The starting design was a 92-residue minibinder that lay with two helices against a helix-turn-helix transcriptional regulator from the Terrabacteria group.

Target sequence: MTLNLNVEYLREILNTRGWSERQFALKTGLSSSTVSRILNKKRGVGAKTLLAIREALKDIPLEKLFFIN

Starting binder sequence: SAEEELAEALKSAAKEFLESVAEEMEEKGEEGRKYTEEDLKEVLEATSMFFEVFIAQKRQKGVSEKQLEKLKKLADEYLKGLEKAFRKLINQ

Structure prediction before any mutation:
């Protein structure tokens, strides 16, 4: 079992808030290329990255952003 | 029992999650890298987040609040044991 990011939901949040990938990268401290790869599902997401995303989106319930398969 | 099955599921899931975290840390670390208090904070926060999601998913599947409270207590005990074990790595 692993902790996974709901990429589809994250995209909806970014679109609703009007945040570019660059703006999200700044808010999370991730590189823009890392954000792009995550959003296009070209890269697995490690614990540091999941925590950075959680910290940037504290107002979102964890179970909406993340899931365990 | 259902209680025993939930406890085993939590422990098994946490073990797999922590194996994945350890692999990530080994890939990014150099051989001989010493673990730090920042590493401990990250591991504990990530594992705590994992447990929060695990419990939320069980609630969504209809697990009773009484059983969920037992899982929360087990998760707390797991985190305390994890902290103690990780601190031994820091102090080596």
């Amino acid at each position: 079992m692993t902790l996974n990011l709901n990429v589809e939901y994250l995209r909806e949040i970014l679109n609703t808030r009007g945040w570019s990938e660059r703006q999200f990268a700044l808010k999370t401290g991730l590189s823009s290329s890392t954000v792009s790869r995550i959003l296009n599902k070209k890269r697995g997401v490690g614990a540091k990255t999941l925590l950075a995303i959680r910290e940037a989106l504290k107002d979102i319930p964890l179970e909406k952003l993340f899931f365990i398969n | 029992s259902a209680e025993e099955e939930l406890a085993e599921a939590l422990k098994s899931a946490a073990k797999e999650f922590l194996e994945s975290v350890a692999e990530e840390m080994e890939e990014k670390g150099e051989e001989g890298r010493k673990y730090t208090e920042e590493d401990l904070k990250e591991v504990l926060e990530a594992t705590s987040m994992f447990f929060e999601v695990f419990i939320a998913q069980k609630r969504q599947k209809g697990v009773s609040e009484k059983q969920l409270e037992k899982l929360k207590k087990l998760a707390d005990e797991y985190l305390k044991g994890l902290e103690k074990a990780f601190r031994k790595l820091i102090n080596q």

On the binder's first helix, A13 and F17 rested on target M1 and L3, while E16 and E24 hydrogen-bonded to the target backbone at M1 and A47. The second helix spread M49 and V53 over a largely nonpolar target surface that included L3, L62 and F66, and its Q57 bonded to the backbone of target I68. All structures and outcomes described here were computed, and none was confirmed by experiment. Each mutant was compared with its parent, the best design up to that point.

The first mutant combined F17V, E45F and F50W, replacing residues that had touched target L3, L51 and I68, respectively. Its predicted binding outlook was strongly negative. V17 met target A47, F45 added target R54, and W50 added target M1 and L3, but binder E24 lost its backbone hydrogen bond. The altered bulk may have unseated the helices, though no single swap could be blamed.

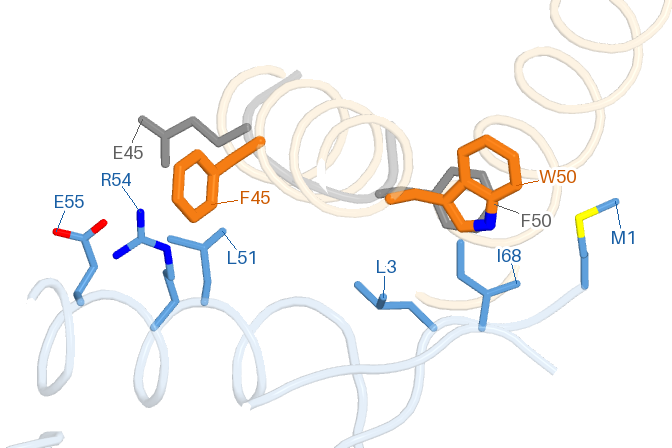
F50W and E45F near target M1, L3, L51, R54 and I68, with old side chains gray, new ones orange and target residues blue. The close-ups each come from a single predicted structure, whose polar contacts are dashed; the text counts only contacts that most of the models share.

F17T, E24V and E42N together changed the residues lying against target L3, G46 and A47, and K48. Modelled engagement with the target faded. T17 moved to target A47, N42 only grazed target K48 and L51, and V24 found no lasting partner. Valine's side chain cannot hydrogen-bond, which might have contributed, but its effect was not isolated.

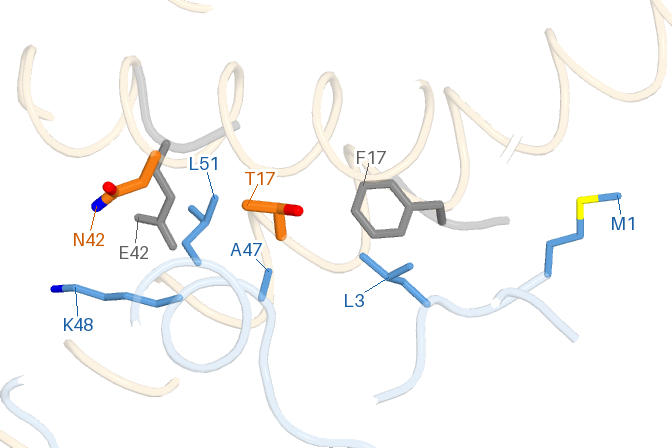
E42N and F17T beside target M1, L3, A47, K48 and L51.

F17T was then made alone, removing the ring that lay on target L3. This mutant was predicted to keep roughly the parent's affinity. T17 again met target A47, and binder F50 reached target M1, while binder E16 and E24 lost their backbone bonds. Since these losses were tolerated, the preceding decline probably involved some further cost of E24V or E42N.

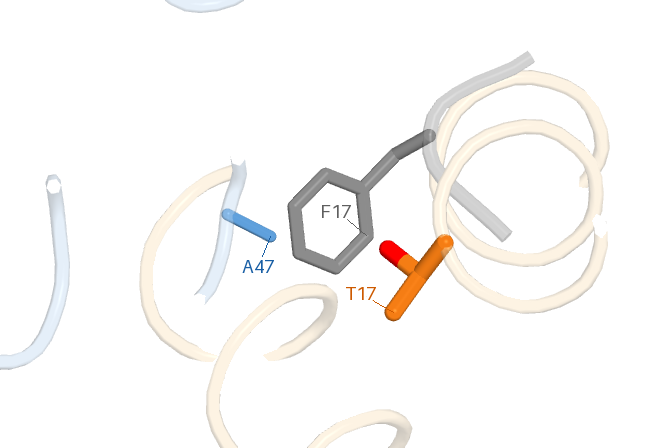
F17T near target A47, with the old binder laid onto the new pose.

The next mutant carried E24Y, A46E and V53I. E24 had held target G46 and A47, A46 had touched target L51, and V53 had nestled among target L3, L62, F66, F67 and I68. The computed outlook was much poorer. Y24 made no stable contact, E46 lay on target A47, and I53 lost target L3 and F67. A carboxylate against a nonpolar surface, or crowding at position 53, could have outweighed a new salt bridge from binder E42 to target K48.

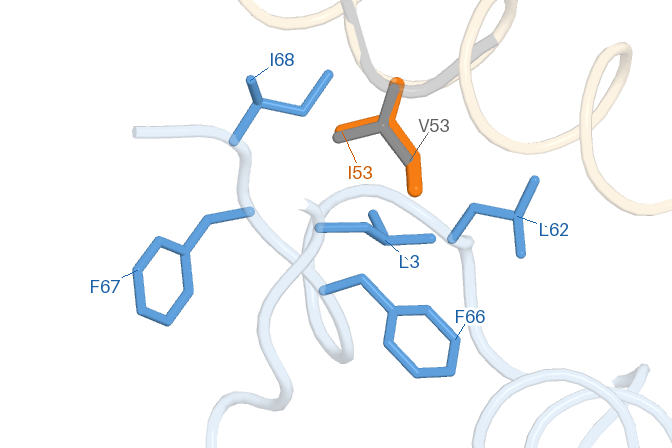
V53I among target L3, L62, F66, F67 and I68.

Q60M altered a second-helix residue that only brushed target E63. Predicted engagement remained steady, and the parent was retained. M60 had no consistent contact, suggesting that the position lay too far out to matter much.

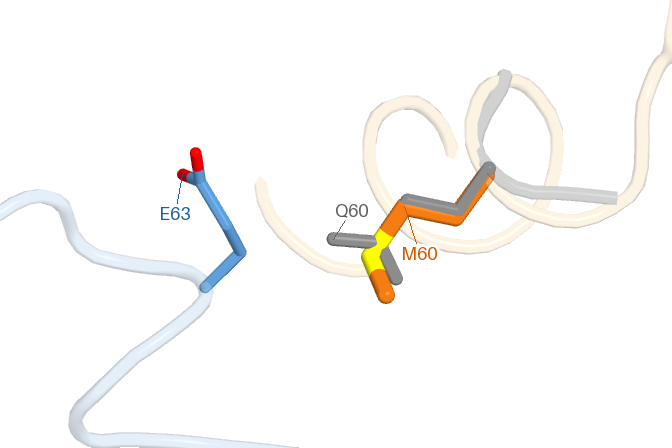
Q60M next to target E63.

M49F put a rigid ring in place of the flexible methionine that touched target L3, L50, L51, R54, L62 and F66. Expected affinity was about the same, and the swap was not kept. F49 gave up target L50 and L51, while binder E24 gained a salt bridge to target K48; gains and losses may have cancelled.

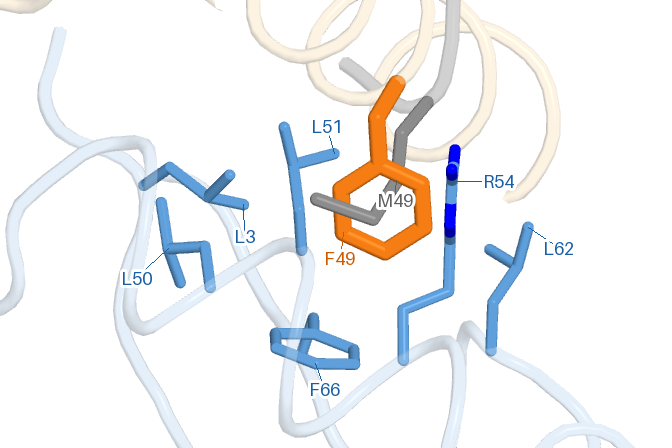
M49F among target L3, L50, L51, R54, L62 and F66.

A13I, E45Q and M49R changed that same methionine along with the residues resting on target M1 and L51. The predicted outlook was sharply negative. The binder could not be placed reliably, so no new contacts could be read. Arginine among nonpolar residues and near the positive target R54 was a plausible cause, as was added bulk at position 13.

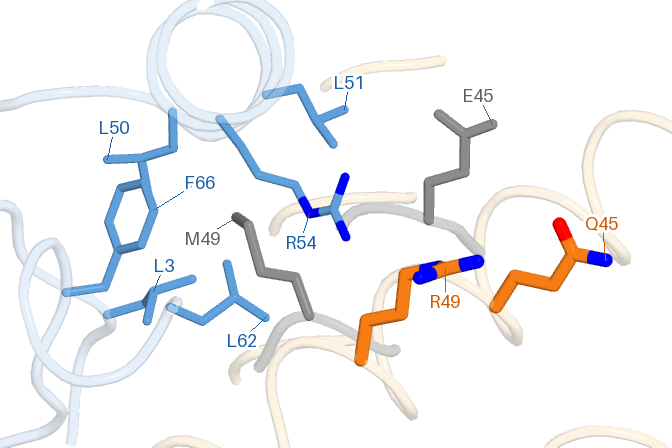
M49R and E45Q with target L3, L50, L51, R54, L62 and F66.

M49S exchanged the methionine, with its broad reach from target L3 to F66, for a small polar residue. Modelled engagement intensified, and this mutant became the parent. S49 touched target L50 and hydrogen-bonded to target R54, binder E45 formed a salt bridge with that arginine, and binder V21 and A46 settled on target A47. The short side chain probably let the helices seat differently while giving the arginine a polar partner.

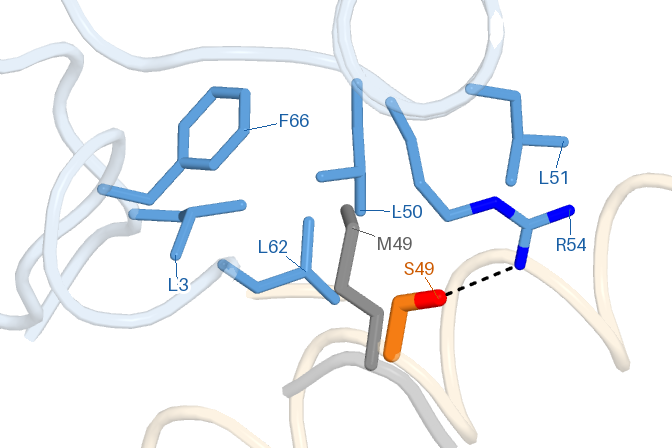
M49S among target L3, L50, L51, R54, L62 and F66.

F50M replaced the neighboring ring, which in the new parent lay on target L3 and I68. The mutant gained predicted affinity, and the swap was carried forward. M50 kept both partners, while the hydrogen bond to the backbone of target M1 passed from binder E16 to S12. A flexible nonpolar chain may have fitted more easily, although the contacts alone did not explain the gain.

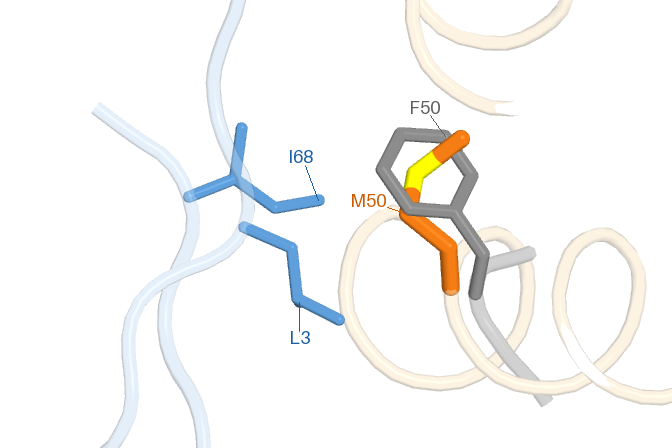
F50M beside target L3 and I68.

F17K put a charge where the first-helix phenylalanine now touched target G46, A47 and L50. The computed outlook was negative. K17 lost that packing and sat near target K48, and binder S20 lost its bond to the backbone of target A47. Since threonine had been tolerated in an earlier parent, repulsion between the lysines may have mattered more than removal of the ring.

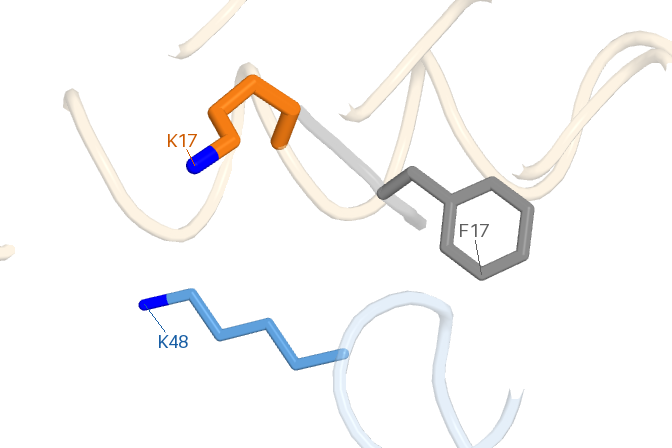
F17K near target K48, with the old binder laid onto the new pose.

E16N, E24W and E45L removed three acidic side chains. E16 had skimmed target M1 and T2, E24 had formed a salt bridge with target K48, and E45 had lain on target L51 while pairing with target R54. Predicted engagement strengthened, and all three swaps entered the parent. N16 bonded to the backbone of target M1, W24 covered target A47, K48 and L51, and L45 lay against target L51 and R54. Binder E27 took over the salt bridge to target K48. Nonpolar cover around target L51 plausibly helped, but the credit could not be divided.

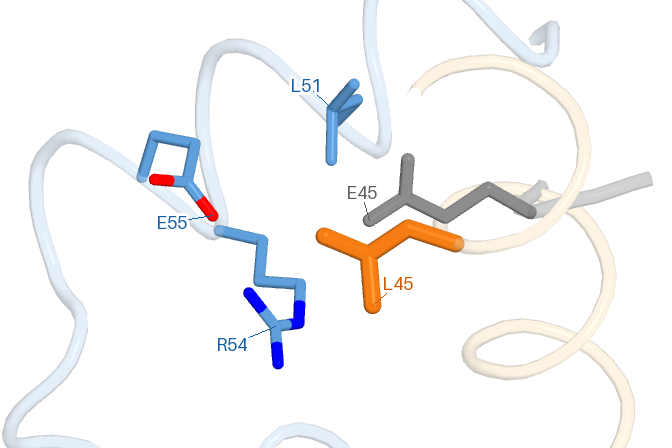
E45L beside target L51, R54 and E55.

N16I replaced the asparagine that bonded to the backbone of target M1. The mutant was expected to keep about the same affinity, and the parent stayed. I16 rested against the same methionine, so nonpolar contact apparently made up for the hydrogen bond.

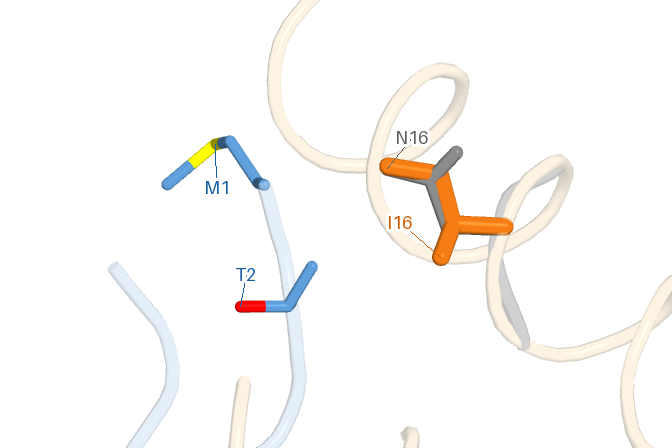
N16I next to target M1 and T2.

E42F placed a ring at a second-helix position that touched target L51. Modelled engagement weakened. F42 covered target A47, K48 and L51, exactly the residues that binder W24 now lost. The two aromatic side chains seemed to compete for one patch, with phenylalanine the poorer occupant.

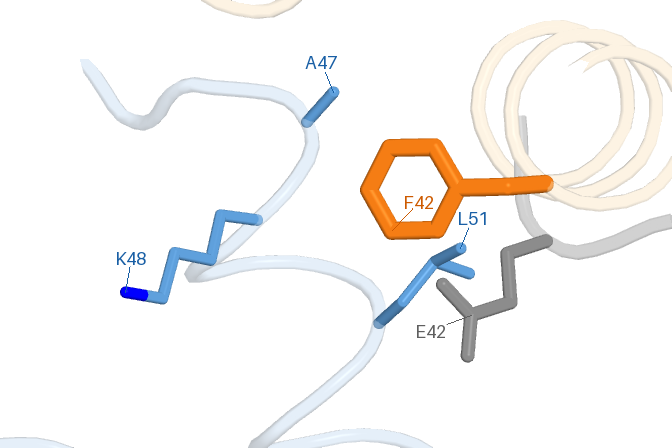
E42F beside target A47, K48 and L51.

V21H changed a first-helix valine in only marginal contact with target A47. The predicted outlook was far worse. H21 scarcely reached target K48, and binder S12, N16 and S20 lost contacts with target M1 or G46. The larger, more polar ring probably disturbed the seating of the first helix.

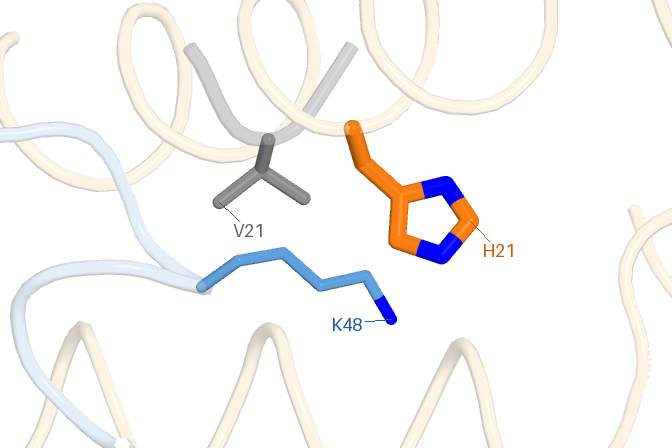
V21H near target K48, with the old binder laid onto the new pose.

A13G removed a first-helix methyl group that lightly touched target M1 and I68. Computed engagement fell steeply. G13 still grazed target M1, but binder S12 lost both its packing and its hydrogen bond there. Glycine may have loosened the helix, since the contact changes seemed modest for so large an effect.

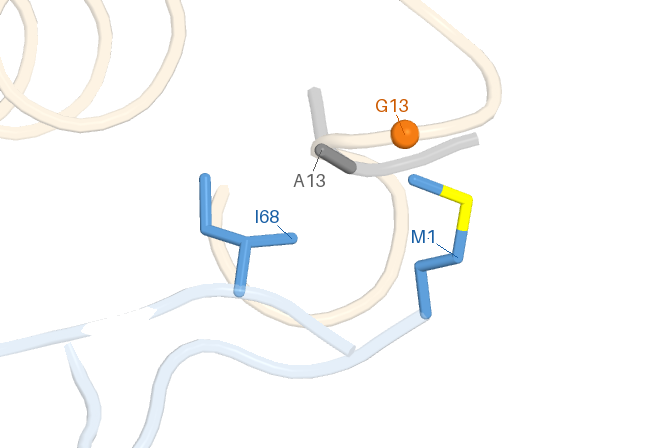
A13G beside target M1 and I68.

V53D substituted aspartate for the valine set among target L62, F66, F67 and I68. The mutant suffered a large loss of predicted affinity, and no dependable pose emerged. The likely reason was the cost of stripping water from a carboxylate to bury it among nonpolar side chains.

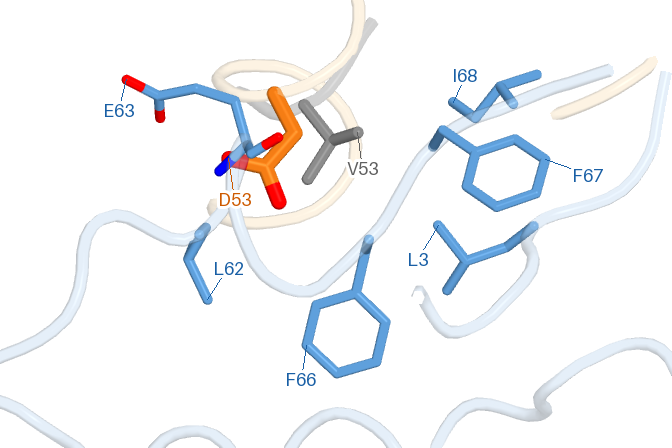
V53D among target L3, L62, E63, F66, F67 and I68, with the mutant laid onto the parent's pose.

F17Y, A46F and E52F were made together. F17 had touched target L3, A47 and L50, A46 target A47, and E52 target L62. The modelled outlook was unfavorable. F46 took over the former partners of F17, Y17 shifted to target A47, K48 and L51, and F52 stayed on target L62. Binder N16 also lost its backbone bond. Bulk at position 46 may have pushed the first helix aside, though that swap was not tested alone.

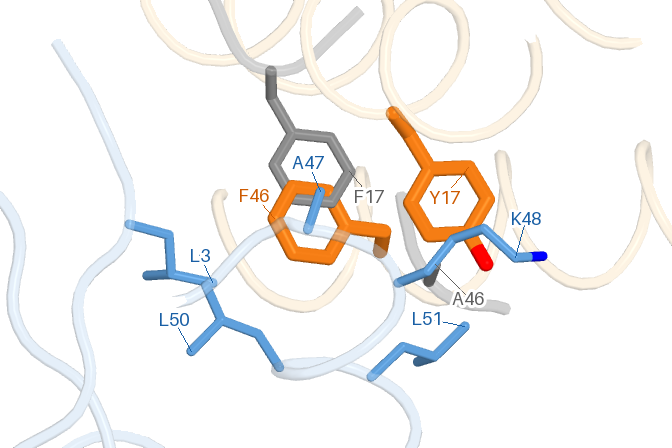
F17Y and A46F near target L3, A47, K48, L50 and L51, with the old binder laid onto the new pose.

The best design overall carried E16N, E24W, E45L, M49S and F50M. It was predicted to bind far better than the starting design, with a confidently modelled interface.

Final binder sequence: SAEEELAEALKSAAKNFLESVAEWMEEKGEEGRKYTEEDLKEVLLATSSMFEVFIAQKRQKGVSEKQLEKLKKLADEYLKGLEKAFRKLINQ

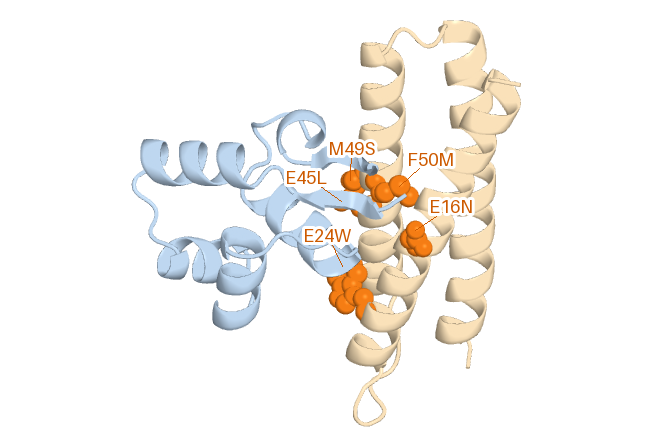
The final complex, with the target pale blue, the binder pale orange and the side chains that differ from the start as orange spheres.

Taken together, the predictions favored a nonpolar center of modest side chains, bordered by polar contacts. On the binder's second helix, this meant valine at 53 against target L62, F66, F67 and I68, flexible methionine at 50 beside target I68, and small, polar serine at 49 bonding to target R54. Binder W24 and L45, favored as a group with N16, covered the surface around target L51, while binder E27 paired with target K48. Binder S12, N16, S20 and Q57 hydrogen-bonded to the target backbone at M1, A47 and I68, although position 16 also accepted isoleucine.

The predictions also favored keeping alanine at binder position 13 and valine at 21, however slight their contacts, and an uncharged residue at 17. They argued against aspartate in the nonpolar site at 53, lysine at 17 close to target K48, glycine at 13, histidine at 21, and an added ring at 42, or possibly 46, that competed for surface already covered by the first helix.